Biochemist: Our target is the DUF4878 domain-containing protein from Muribaculaceae, and the sequence may be one domain of it. The binder covers a surface of strands, a helix and the loops between them, where greasy patches sit among many arginines and lysines.
Target sequence: MKKIFVFIAASLVLWSCSNSGKDSTDYVTYEDAEAEFAATLSASDTTEVLSAGNALMDSLRAGNIDYALSQLRSADTAGNVTEMSDELRERMRARFERFPVVEWEIDYYDFSLPGLNDLKYRTYMRARDGKSGVPAMSLMLNPVKKDGKWYLCVKDAELPAKDAANAINPKQIIGER
Starting binder, 77 residues: QYWFFLDNSKYSKDFLKEIIDSKEPDEENLEFLKEILEFLEESDSNDEDEKEILELIKEYLKKNDPEIYEKVIEEAK

In silico complex, binder last:
């Protein structure tokens, strides 16, 4: 459903030499940086990120909000990982208390750059009990890889959205839109 | 909220609209709609689909539980 995780490696040549007589070799584009990062990843990275995220969700389902909050971090645009502010932590606590996690599932994940990734869960305040279409809340995380280790960071409004009308903005991630 | 928001998938919106269009008030569904209304009002969303859902919920609660509707609207001010 999310188009931002569609990887099309064959399109990398589209603009490199179209109509110029100049040397085109020294640019690093976001697409090049994404490809470089993707080349460093293996199944163990996916396993590590999903294991951490699923453990976080299980702790929320168990009602252990303090533990869940202790596992989360913040990140800046340079990929530095820091503690969450007290203000953010308390806003998150209020949300998890008002919207308990009775059930959860992975929606999607997408690895783009070391400091800018998506891990999205759906959470449900009531058991689905075989019903389709039970409304969900979305929890969007930013897994950040720093010094060979993954940290689950909060998706913050101050992180730059990806280029080109990108749908990284959580408010633009609306089902079929 | 960039990290926590209503999932606006087609199925979620259809489910909410089905409840709203129902003529059978259900206490559990009214409480659920109240919680969603409170969330959307606190989020101050600019998303058009969320605004549509918000207005539908307001109309339904105003009809079926006006005391809760007035409380939620007053707190949002």
């Amino acid at each position: 459903m999310k188009k931002i995780f569609v990887f099309i490696a064959a399109s990398l040549v589209l603009w490199s030499c179209s109509n110029s007589g100049k040397d085109s070799t020294d640019y690093v584009t976001y697409e090049d940086a994404e490809a470089e990062f993707a080349a460093t990843l293996s199944a163990s990275d996916t396993t590590e990120v999903l294991s951490a995220g699923n453990a976080l969700m299980d702790s929320l389902r168990a009602g252990n909000i303090d533990y869940a909050l202790s596992q989360l971090r913040s990140a800046d645009t340079a990929g530095n990982v820091t503690e969450m502010s007290d203000e953010l932590r308390e806003r998150m606590r209020a949300r998890f208390e008002r919207f308990p996690v009775v059930e959860w599932e992975i929606d999607y994940y997408d690895f783009s750059l070391p400091g800018l990734n998506d891990l999205k869960y759906r959470t449900y305040m009531r058991a689905r009990d075989g019903k389709s279409g039970v409304p969900a809340m979305s929890l969007m995380l930013n897994p950040v890889k720093k010094d060979g280790k993954w940290y689950l960071c909060v998706k913050d409004a101050e992180l730059p959205a990806k280029d080109a009308a990108n749908a990284i903005n959580p408010k633009q991630i609306i089902g079929e839109r | 909220q960039y990290w926590f928001f209503l999932d606006n998938s087609k199925y979620s919106k259809d489910f909410l609209k089905e409840i709203i269009d129902s003529k059978e008030p259900d206490e559990e569904n009214l409480e659920f709609l109240k919680e969603i209304l409170e969330f959307l009002e606190e989020s101050d969303s600019n998303d058009e689909d969320e605004k549509e859902i918000l207005e539908l919920i307001k109309e339904y609660l105003k009809k079926n539980d006006p005391e809760i509707y007035e409380k939620v609207i007053e707190e949002a001010k």
How does it sit there?

Structural biologist: Its first strand pairs with the target's edge through backbone hydrogen bonds to target Ala136, Ser138 and Met140. Beside it, binder Trp3 and Phe4 cover greasy and arginine side chains, while helix 2 adds Phe39 and acids facing target Arg95, Arg98 and Arg126. Structures and binding effects alike come from model predictions, so experiments could disagree.

Biochemist: The first step edits Tyr2→Trp, Leu16→Lys and Ile36→Met. Tyr2 lies against target Ala157, Leu16 has no steady contact, and Ile36 is only near target Met125 and Met137. What happens?

Structural biologist: The calculation disfavors the set, so the reference is unchanged. The model does not settle on a placement for this variant, so no new contacts can be read and the cause stays open.

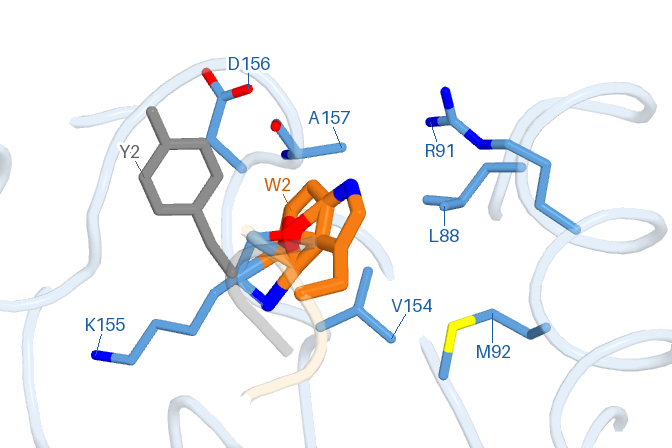
Binder Tyr2→Trp, with the old side chain gray, the new one orange and target residues such as Met92, Lys155 and Ala157 blue. In every panel, a dashed line is a polar contact in that particular model; the text goes by what most predictions agree on, which may be fewer bonds.

Biochemist: Next come Phe5→Tyr on the first strand and Phe32→Tyr on helix 2. Phe5 packs against target Lys120 and Ser138 and pairs with Ser138 through the backbone; Phe32 packs on target Met125 and Pro135.

Structural biologist: Predicted affinity rises, and both edits enter the reference. Each tyrosine keeps its predecessor's contacts, and Tyr32 adds a side-chain hydrogen bond to the backbone of target Pro135. Probably the hydroxyl helps at a partly polar surface without giving up the ring, though the two edits are not separated.

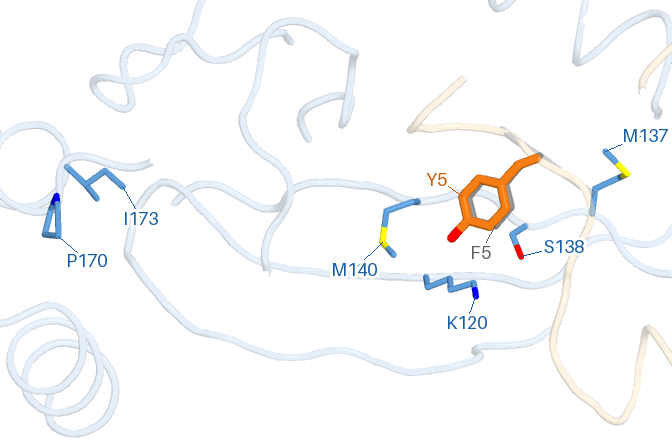
Binder Phe5→Tyr beside target Lys120, Met137, Ser138 and Met140.

Biochemist: Now Ser12→Val, Glu18→Lys and Phe39→Gly. Ser12's side chain hydrogen-bonds to the backbone of target Ala136, Glu18 is just within reach of target Ser132, and Phe39 packs on target Arg95, Phe99 and Met137.

Structural biologist: The predicted effect is negative, and the reference stays. Val12 has no hydrogen bond, Lys18 has no steady contact, and Gly39 only grazes target Arg98 and Phe99. The likeliest loss is the aromatic side chain at 39, since glycine has nothing to fill that space, but the others may contribute.

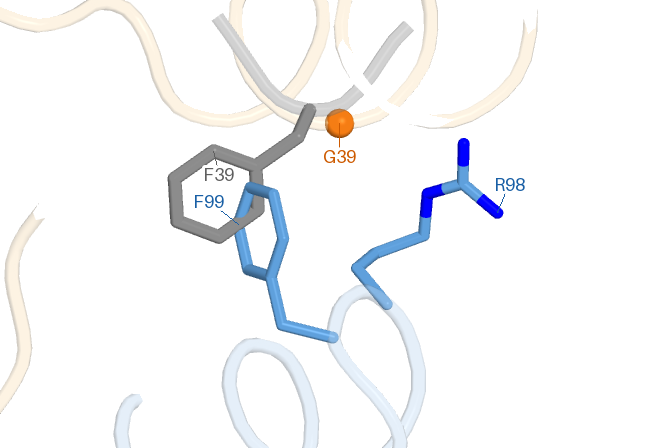
Binder Phe39→Gly beside target Arg98 and Phe99.

Biochemist: The following step makes Gln1→Ser and Glu42→Asp. Gln1 hardly meets target Arg95, whereas Glu42, on helix 2, forms salt bridges with target Arg95 and Arg98. Does a shorter acid matter?

Structural biologist: This pair is favored by the calculation and carried forward. The binder shifts on the surface: Asp42 now forms salt bridges with target Arg91, Arg95 and Arg98, while Ser1 touches nothing steadily. Keeping a negative charge among three arginines plausibly explains the gain, although the shift also changes contacts elsewhere.

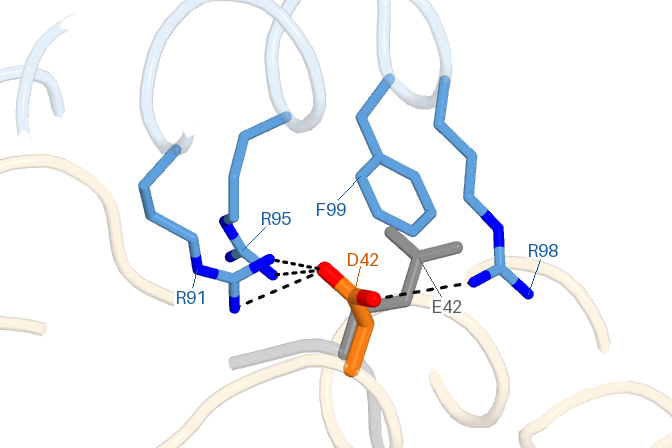
Binder Glu42→Asp beside target Arg91, Arg95, Arg98 and Phe99.

Biochemist: Then Tyr2→Asn, Glu35→Leu and Glu38→Ile. Tyr2 now packs on target Lys155 and Asp156, Glu35 has a salt bridge with target Arg126, and Glu38 lies loosely near target Arg98 and Phe99. Two acids leave a basic surface.

Structural biologist: Even so, predicted affinity rises, and all three edits join the reference. Leu35 packs on target Arg126 and Pro135, Ile38 on target Phe99, and Asn2 on target Ala157. Greasy contact with Pro135 and Phe99 may outweigh the lost charge, but the step cannot say which edit matters most.

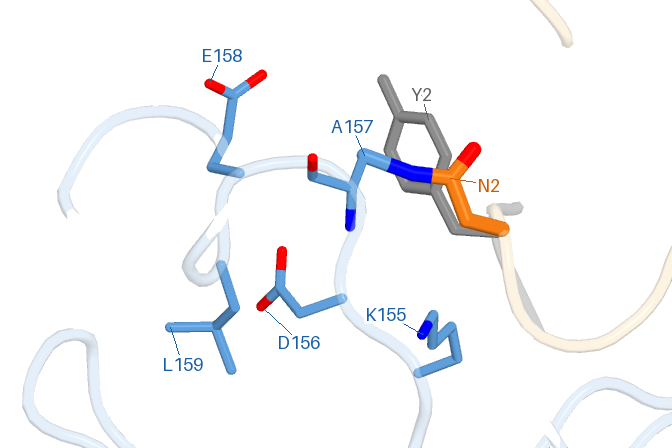
Binder Tyr2→Asn beside target Lys155, Asp156 and Ala157.

Biochemist: Next, Tyr5→Leu and Glu28→His. Tyr5 still packs on target Lys120 and Ser138, and Glu28 forms a salt bridge with target Lys131.

Structural biologist: The calculation strongly disfavors the pair, so neither is kept. Leu5 retains the backbone pairing with target Ser138 but loses the side-chain packing, and His28 has no steady contact. Losing an aromatic ring and an acid beside lysines is a fair explanation, with the shares unknown.

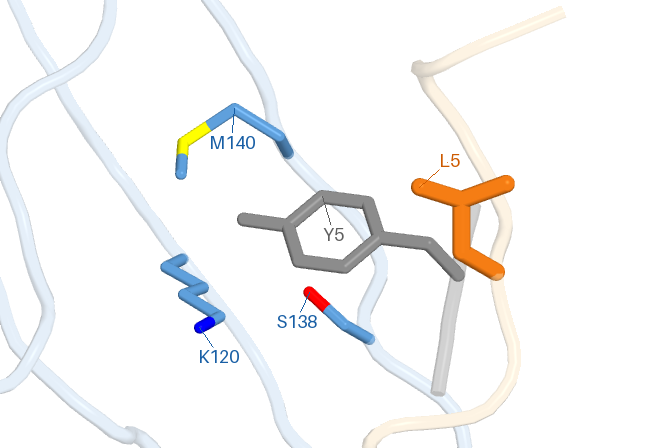
Binder Tyr5→Leu beside target Lys120, Ser138 and Met140.

Biochemist: Helix 2 is edited twice now: Tyr32→Ala and Phe39→Tyr. Tyr32 packs on target Gly133, Val134 and Pro135; Phe39 on target Arg95, Phe99 and Met137.

Structural biologist: Predicted affinity falls sharply, and the reference holds. Tyr39 touches the same three residues as Phe39, while Ala32 touches nothing steadily. That points toward the missing ring at 32, since alanine is too small to replace it, but a cost from the added hydroxyl at 39 cannot be excluded.

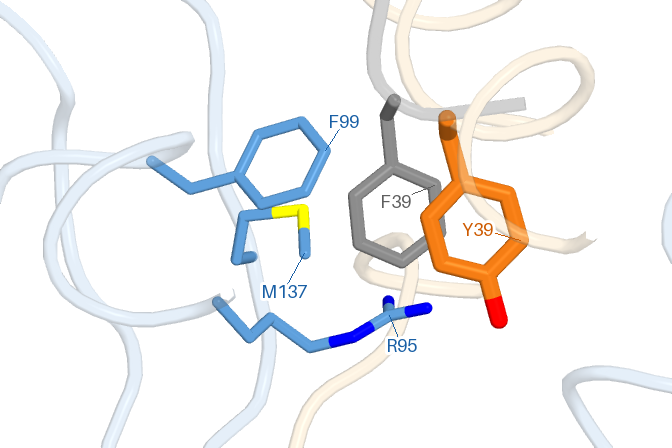
Binder Phe39→Tyr beside target Arg95, Phe99 and Met137.

Biochemist: What about Glu28→Arg with Ala76→Gly? Glu28 has its salt bridge with target Lys131, and Ala76, near the binder's end, is just within reach of target Arg98.

Structural biologist: The predicted effect is strongly negative, and both edits are dropped. Neither new residue has a steady contact, and the pose shifts. Arginine reverses the charge at 28 near a basic patch, which probably hurts, though the glycine came along too.

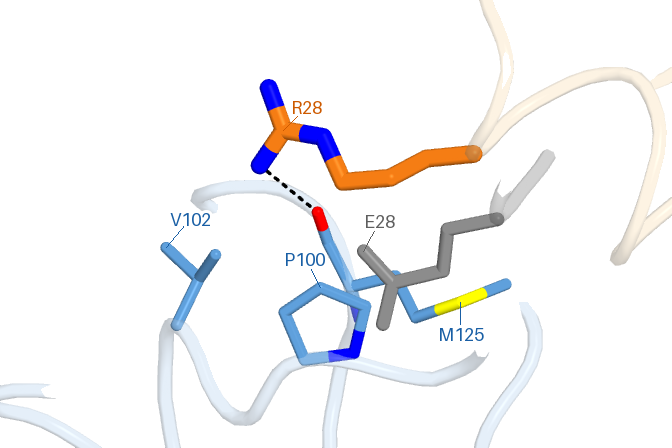
Binder Glu28→Arg beside target Pro100, Val102 and Met125.

Biochemist: Three edits follow: Phe4→Lys, Asp7→Glu and Ile38→Glu. Phe4 is buried against target Arg95, Phe96, Phe99, Met137 and Leu139, and its backbone hydrogen-bonds to Arg95. Asp7 has a salt bridge with target Arg122 and backbone pairing with target Ala136, despite lying near the like-charged target Asp107. Ile38 packs on target Phe99.

Structural biologist: The set is heavily disfavored by the calculation, and the reference remains. No reliable placement emerges, so the new contacts are unknown. Lysine at 4 would put a positive charge where a greasy ring meets Arg95, a likely problem but not an isolated one.

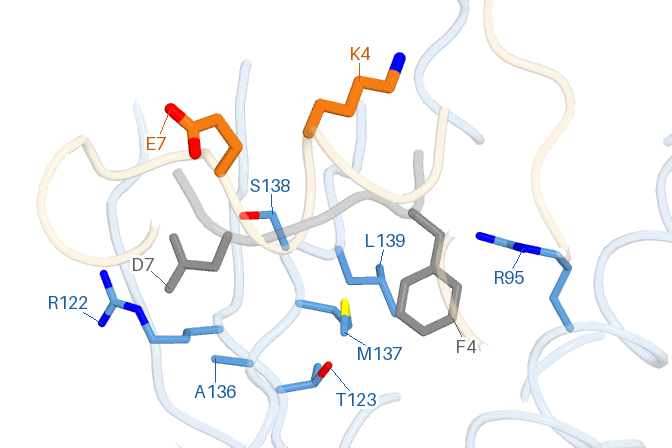
Binder Phe4→Lys and Asp7→Glu beside target Arg95, Arg122, Ala136 and Met137.

Biochemist: The next step keeps position 4 greasy: Phe4→Leu, with Trp3→Gln and Leu35→Arg. Trp3 packs on target Met92, Arg95, Phe96 and Val154 and pairs with Met140 through the backbone; Leu35 packs on target Arg126 and Pro135.

Structural biologist: Predicted affinity falls, and none of the edits is retained. The pose shifts: Gln3 keeps only backbone hydrogen bonds, now to target Ser138, and Leu4 packs on Met137 alone. Arg35 packs on target Pro100 and Met125, and its side chain hydrogen-bonds to the backbone of Arg98. Losing two large aromatic side chains probably costs more than those new contacts return.

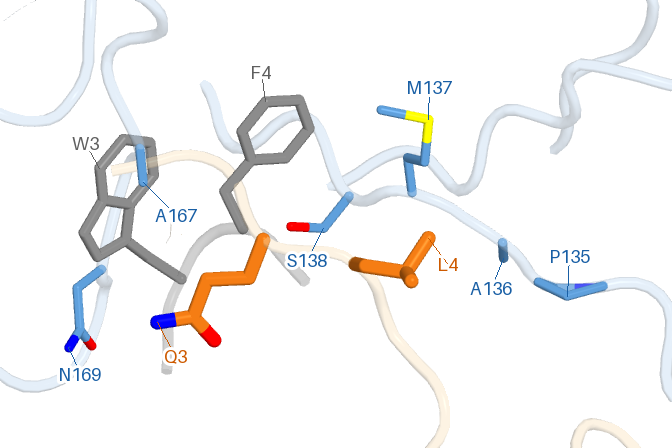
Binder Trp3→Gln and Phe4→Leu beside target Pro135, Ala136, Met137 and Ser138.

Biochemist: Now Ile36→Phe, Phe39→Ile and Asp42→Glu, all on helix 2. Ile36 packs on target Pro135, Phe39 on Arg95, Phe99 and Met137, and Asp42 bridges Arg91, Arg95 and Arg98.

Structural biologist: The predicted effect is negative and large, so the reference is kept. Phe36 gains target Met125, but Ile39 no longer packs on Arg95, and Glu42 keeps a salt bridge only with Arg95. The weaker arginine contacts are a reasonable suspect, without showing which edit is responsible.

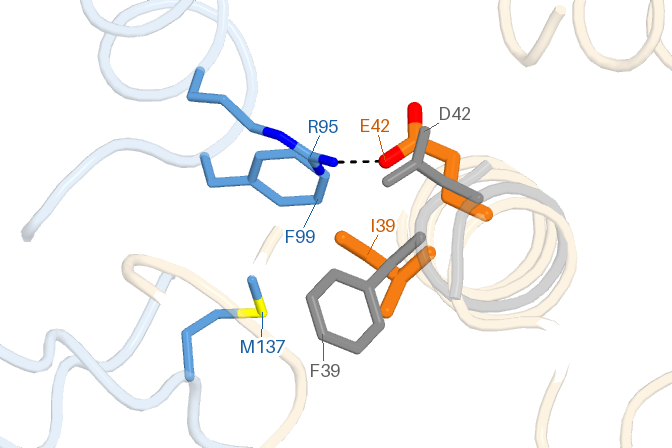
Binder Phe39→Ile and Asp42→Glu beside target Arg95, Phe99 and Met137.

Biochemist: Two tyrosines come next, Leu6→Tyr and Phe15→Tyr. Leu6 packs on target Met137, and Phe15, on helix 1, currently has no steady contact.

Structural biologist: The calculation favors them, and both become part of the reference. Tyr6 packs on target Pro135 and Met137. Tyr15 packs on target Gly133, Val134 and Pro135 and hydrogen-bonds to Arg126. A ring with a hydroxyl likely suits this mix of proline and arginine. The gain comes even though Glu28 loses its salt bridge with Lys131.

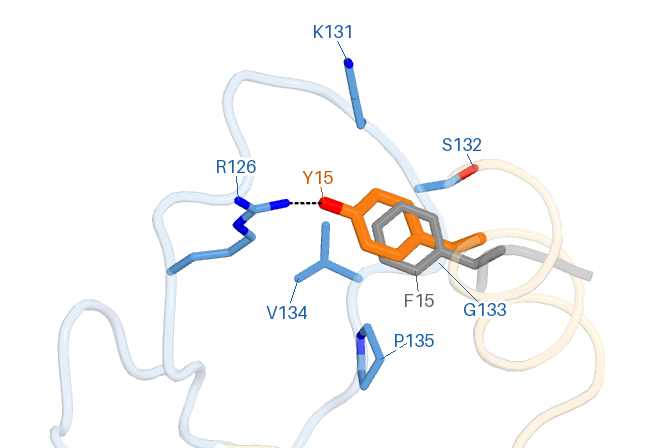
Binder Phe15→Tyr beside target Arg126, Gly133, Val134 and Pro135.

Biochemist: Then Trp3→Asn, Tyr6→Phe and Leu40→Ala. Trp3 packs on target Met92, Arg95, Phe96, Leu139, Val154 and Lys155, Tyr6 on Pro135 and Met137, and Leu40 has no steady target contact.

Structural biologist: Predicted affinity drops, and the reference is untouched. Asn3 keeps the backbone pairing with target Met140 but none of the packing. Phe6 only skims target Ala136 and Met137, and Ala40 is as contact-free as before. The small, polar asparagine probably leaves the greasy patch uncovered, though Phe6 may add to the loss.

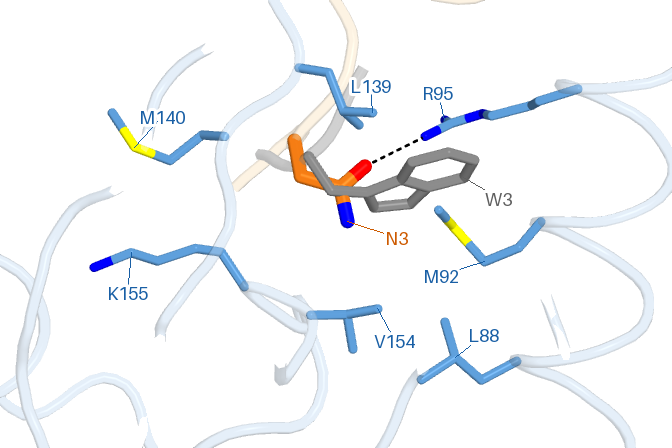
Binder Trp3→Asn beside target Met92, Arg95, Leu139, Met140 and Val154.

Biochemist: Consider Asn2→Ser, Phe39→Lys and Asp42→Glu. Asn2's side chain now hydrogen-bonds to the backbone of target Asp156, Phe39 packs on target Phe99 and Met137, and Asp42 has a salt bridge with Arg95.

Structural biologist: This combination is strongly disfavored by the calculation and goes no further. The predicted pose is too uncertain to read. Exchanging a greasy ring for a positive charge at 39, close to target arginines, is the plainest concern, but it is not tested alone.

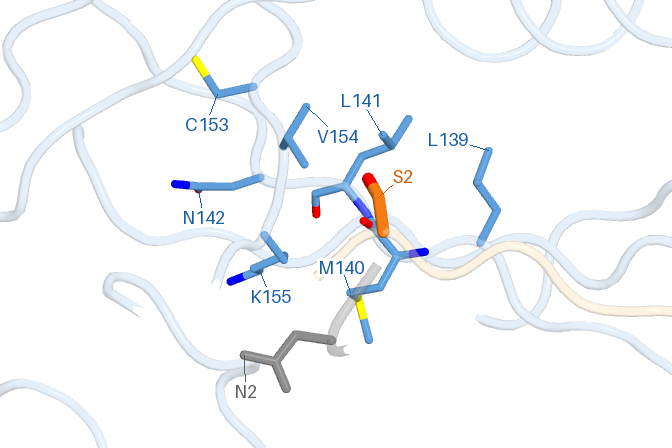
Binder Asn2→Ser beside target Met140, Val154 and Lys155.

Biochemist: Trp3→Asn returns, this time with Ile36→Leu. Trp3 has the same broad packing as before, and Ile36 packs on target Met125 and Pro135.

Structural biologist: Predicted affinity falls steeply, leaving the reference as it was. Leu36 keeps both of Ile36's contacts. Asn3 keeps its backbone pairing and adds a side-chain hydrogen bond to the backbone of target Lys155, yet packs only on Met92. The lost aromatic surface at 3 is thus the likelier cause.

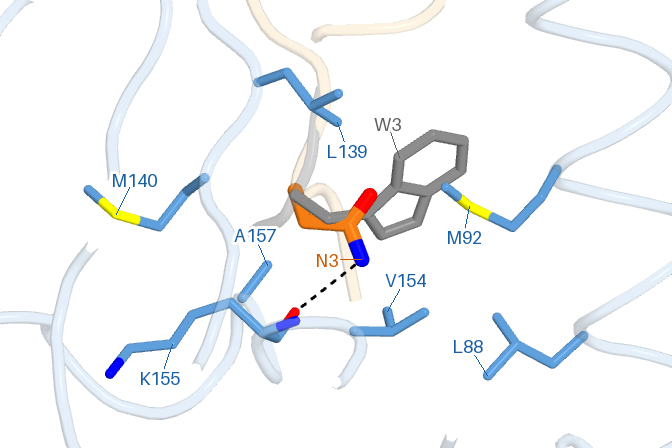
Binder Trp3→Asn beside target Met92, Leu139, Met140, Val154 and Lys155.

Biochemist: Next, Asn29→Asp and Ala76→Glu. Asn29, on helix 2, hydrogen-bonds to target Arg126; Ala76 has no steady contact.

Structural biologist: The predicted effect is about neutral, so the reference does not change. Asp29 swaps the hydrogen bond for a salt bridge with the same arginine, and Glu76 still touches nothing steadily. One polar contact seems to stand in for the other.

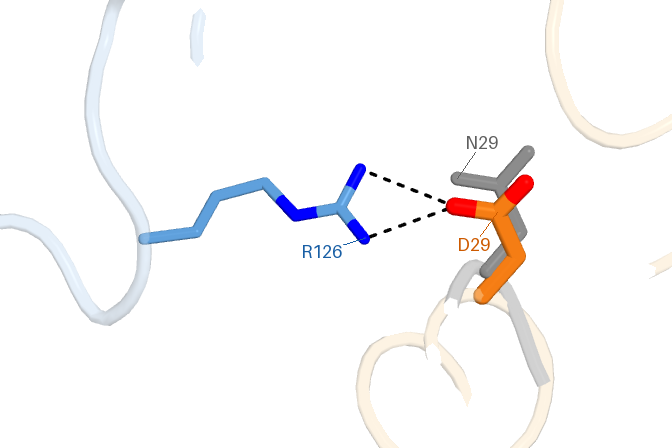
Binder Asn29→Asp beside target Arg126.

Biochemist: And Tyr5→Leu, Tyr15→Arg and Leu35→Pro? Tyr5 packs on and pairs with target Ser138, Tyr15 covers Gly133, Val134 and Pro135 while hydrogen-bonding to Arg126, and Leu35 packs on Pro100 and Met125.

Structural biologist: The calculation disfavors this set by a wide margin, and the reference stands. The model finds no dependable pose, so the contacts cannot assign blame. Arginine at 15 would face target Arg126 with like charge, and proline tends to disrupt a helix such as the one holding position 35; either could contribute.

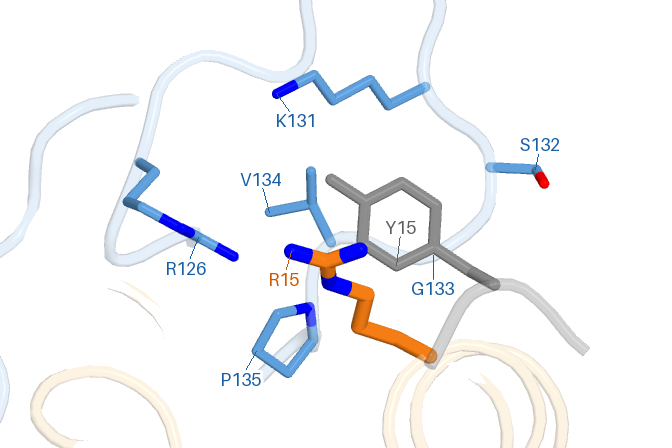
Binder Tyr15→Arg beside target Arg126, Gly133, Val134 and Pro135.

Biochemist: Which design is best overall?

Structural biologist: The one carrying the two tyrosines at 6 and 15 along with the earlier favored edits. Its predicted affinity is far above the starting design's, and its modelled interface is confident.
Best design: SNWFYYDNSKYSKDYLKEIIDSKEPDEENLEYLKLILIFLEDSDSNDEDEKEILELIKEYLKKNDPEIYEKVIEEAK

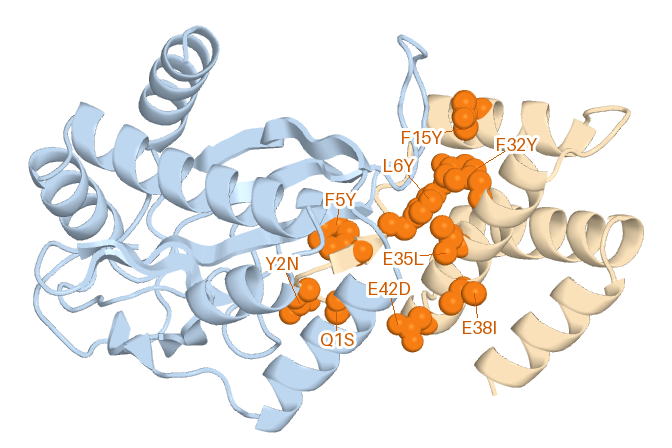
The whole complex, with the target pale blue, the binder pale orange and the side chains that differ from the start as orange spheres.

Biochemist: So what does this target want from a binder?

Structural biologist: The predictions favor large aromatic side chains at the first strand's core. Trp3 covers target Met92, Phe96 and Val154, and every polar replacement tried there is disfavored. Phe4 fills the patch around target Phe99 and Leu139; lysine and leucine both fare worse, always with other edits. Tyrosine suits 5, 6, 15 and 32, near Ser138, Pro135 and Arg126.

Biochemist: And helix 2?

Structural biologist: Phe39 looks best kept: glycine, tyrosine, isoleucine and lysine all appear in disfavored sets, though never alone. Greasy residues at 35 and 38 arrive in a favored step, and sets that put charge there fare worse. Aspartate at 42 seems to suit the target's arginines better than glutamate, while Asn or Asp at 29 serves about equally for Arg126.

Biochemist: What should a designer avoid?

Structural biologist: Avoid small or polar residues in place of the aromatic ones, and added positive charge beside the target's arginines and lysines. An acid at 28 is less certain: histidine and arginine appear in strongly disfavored pairs, yet the best design does without that salt bridge. Since most edits came in groups, single edits would be the clearest next test.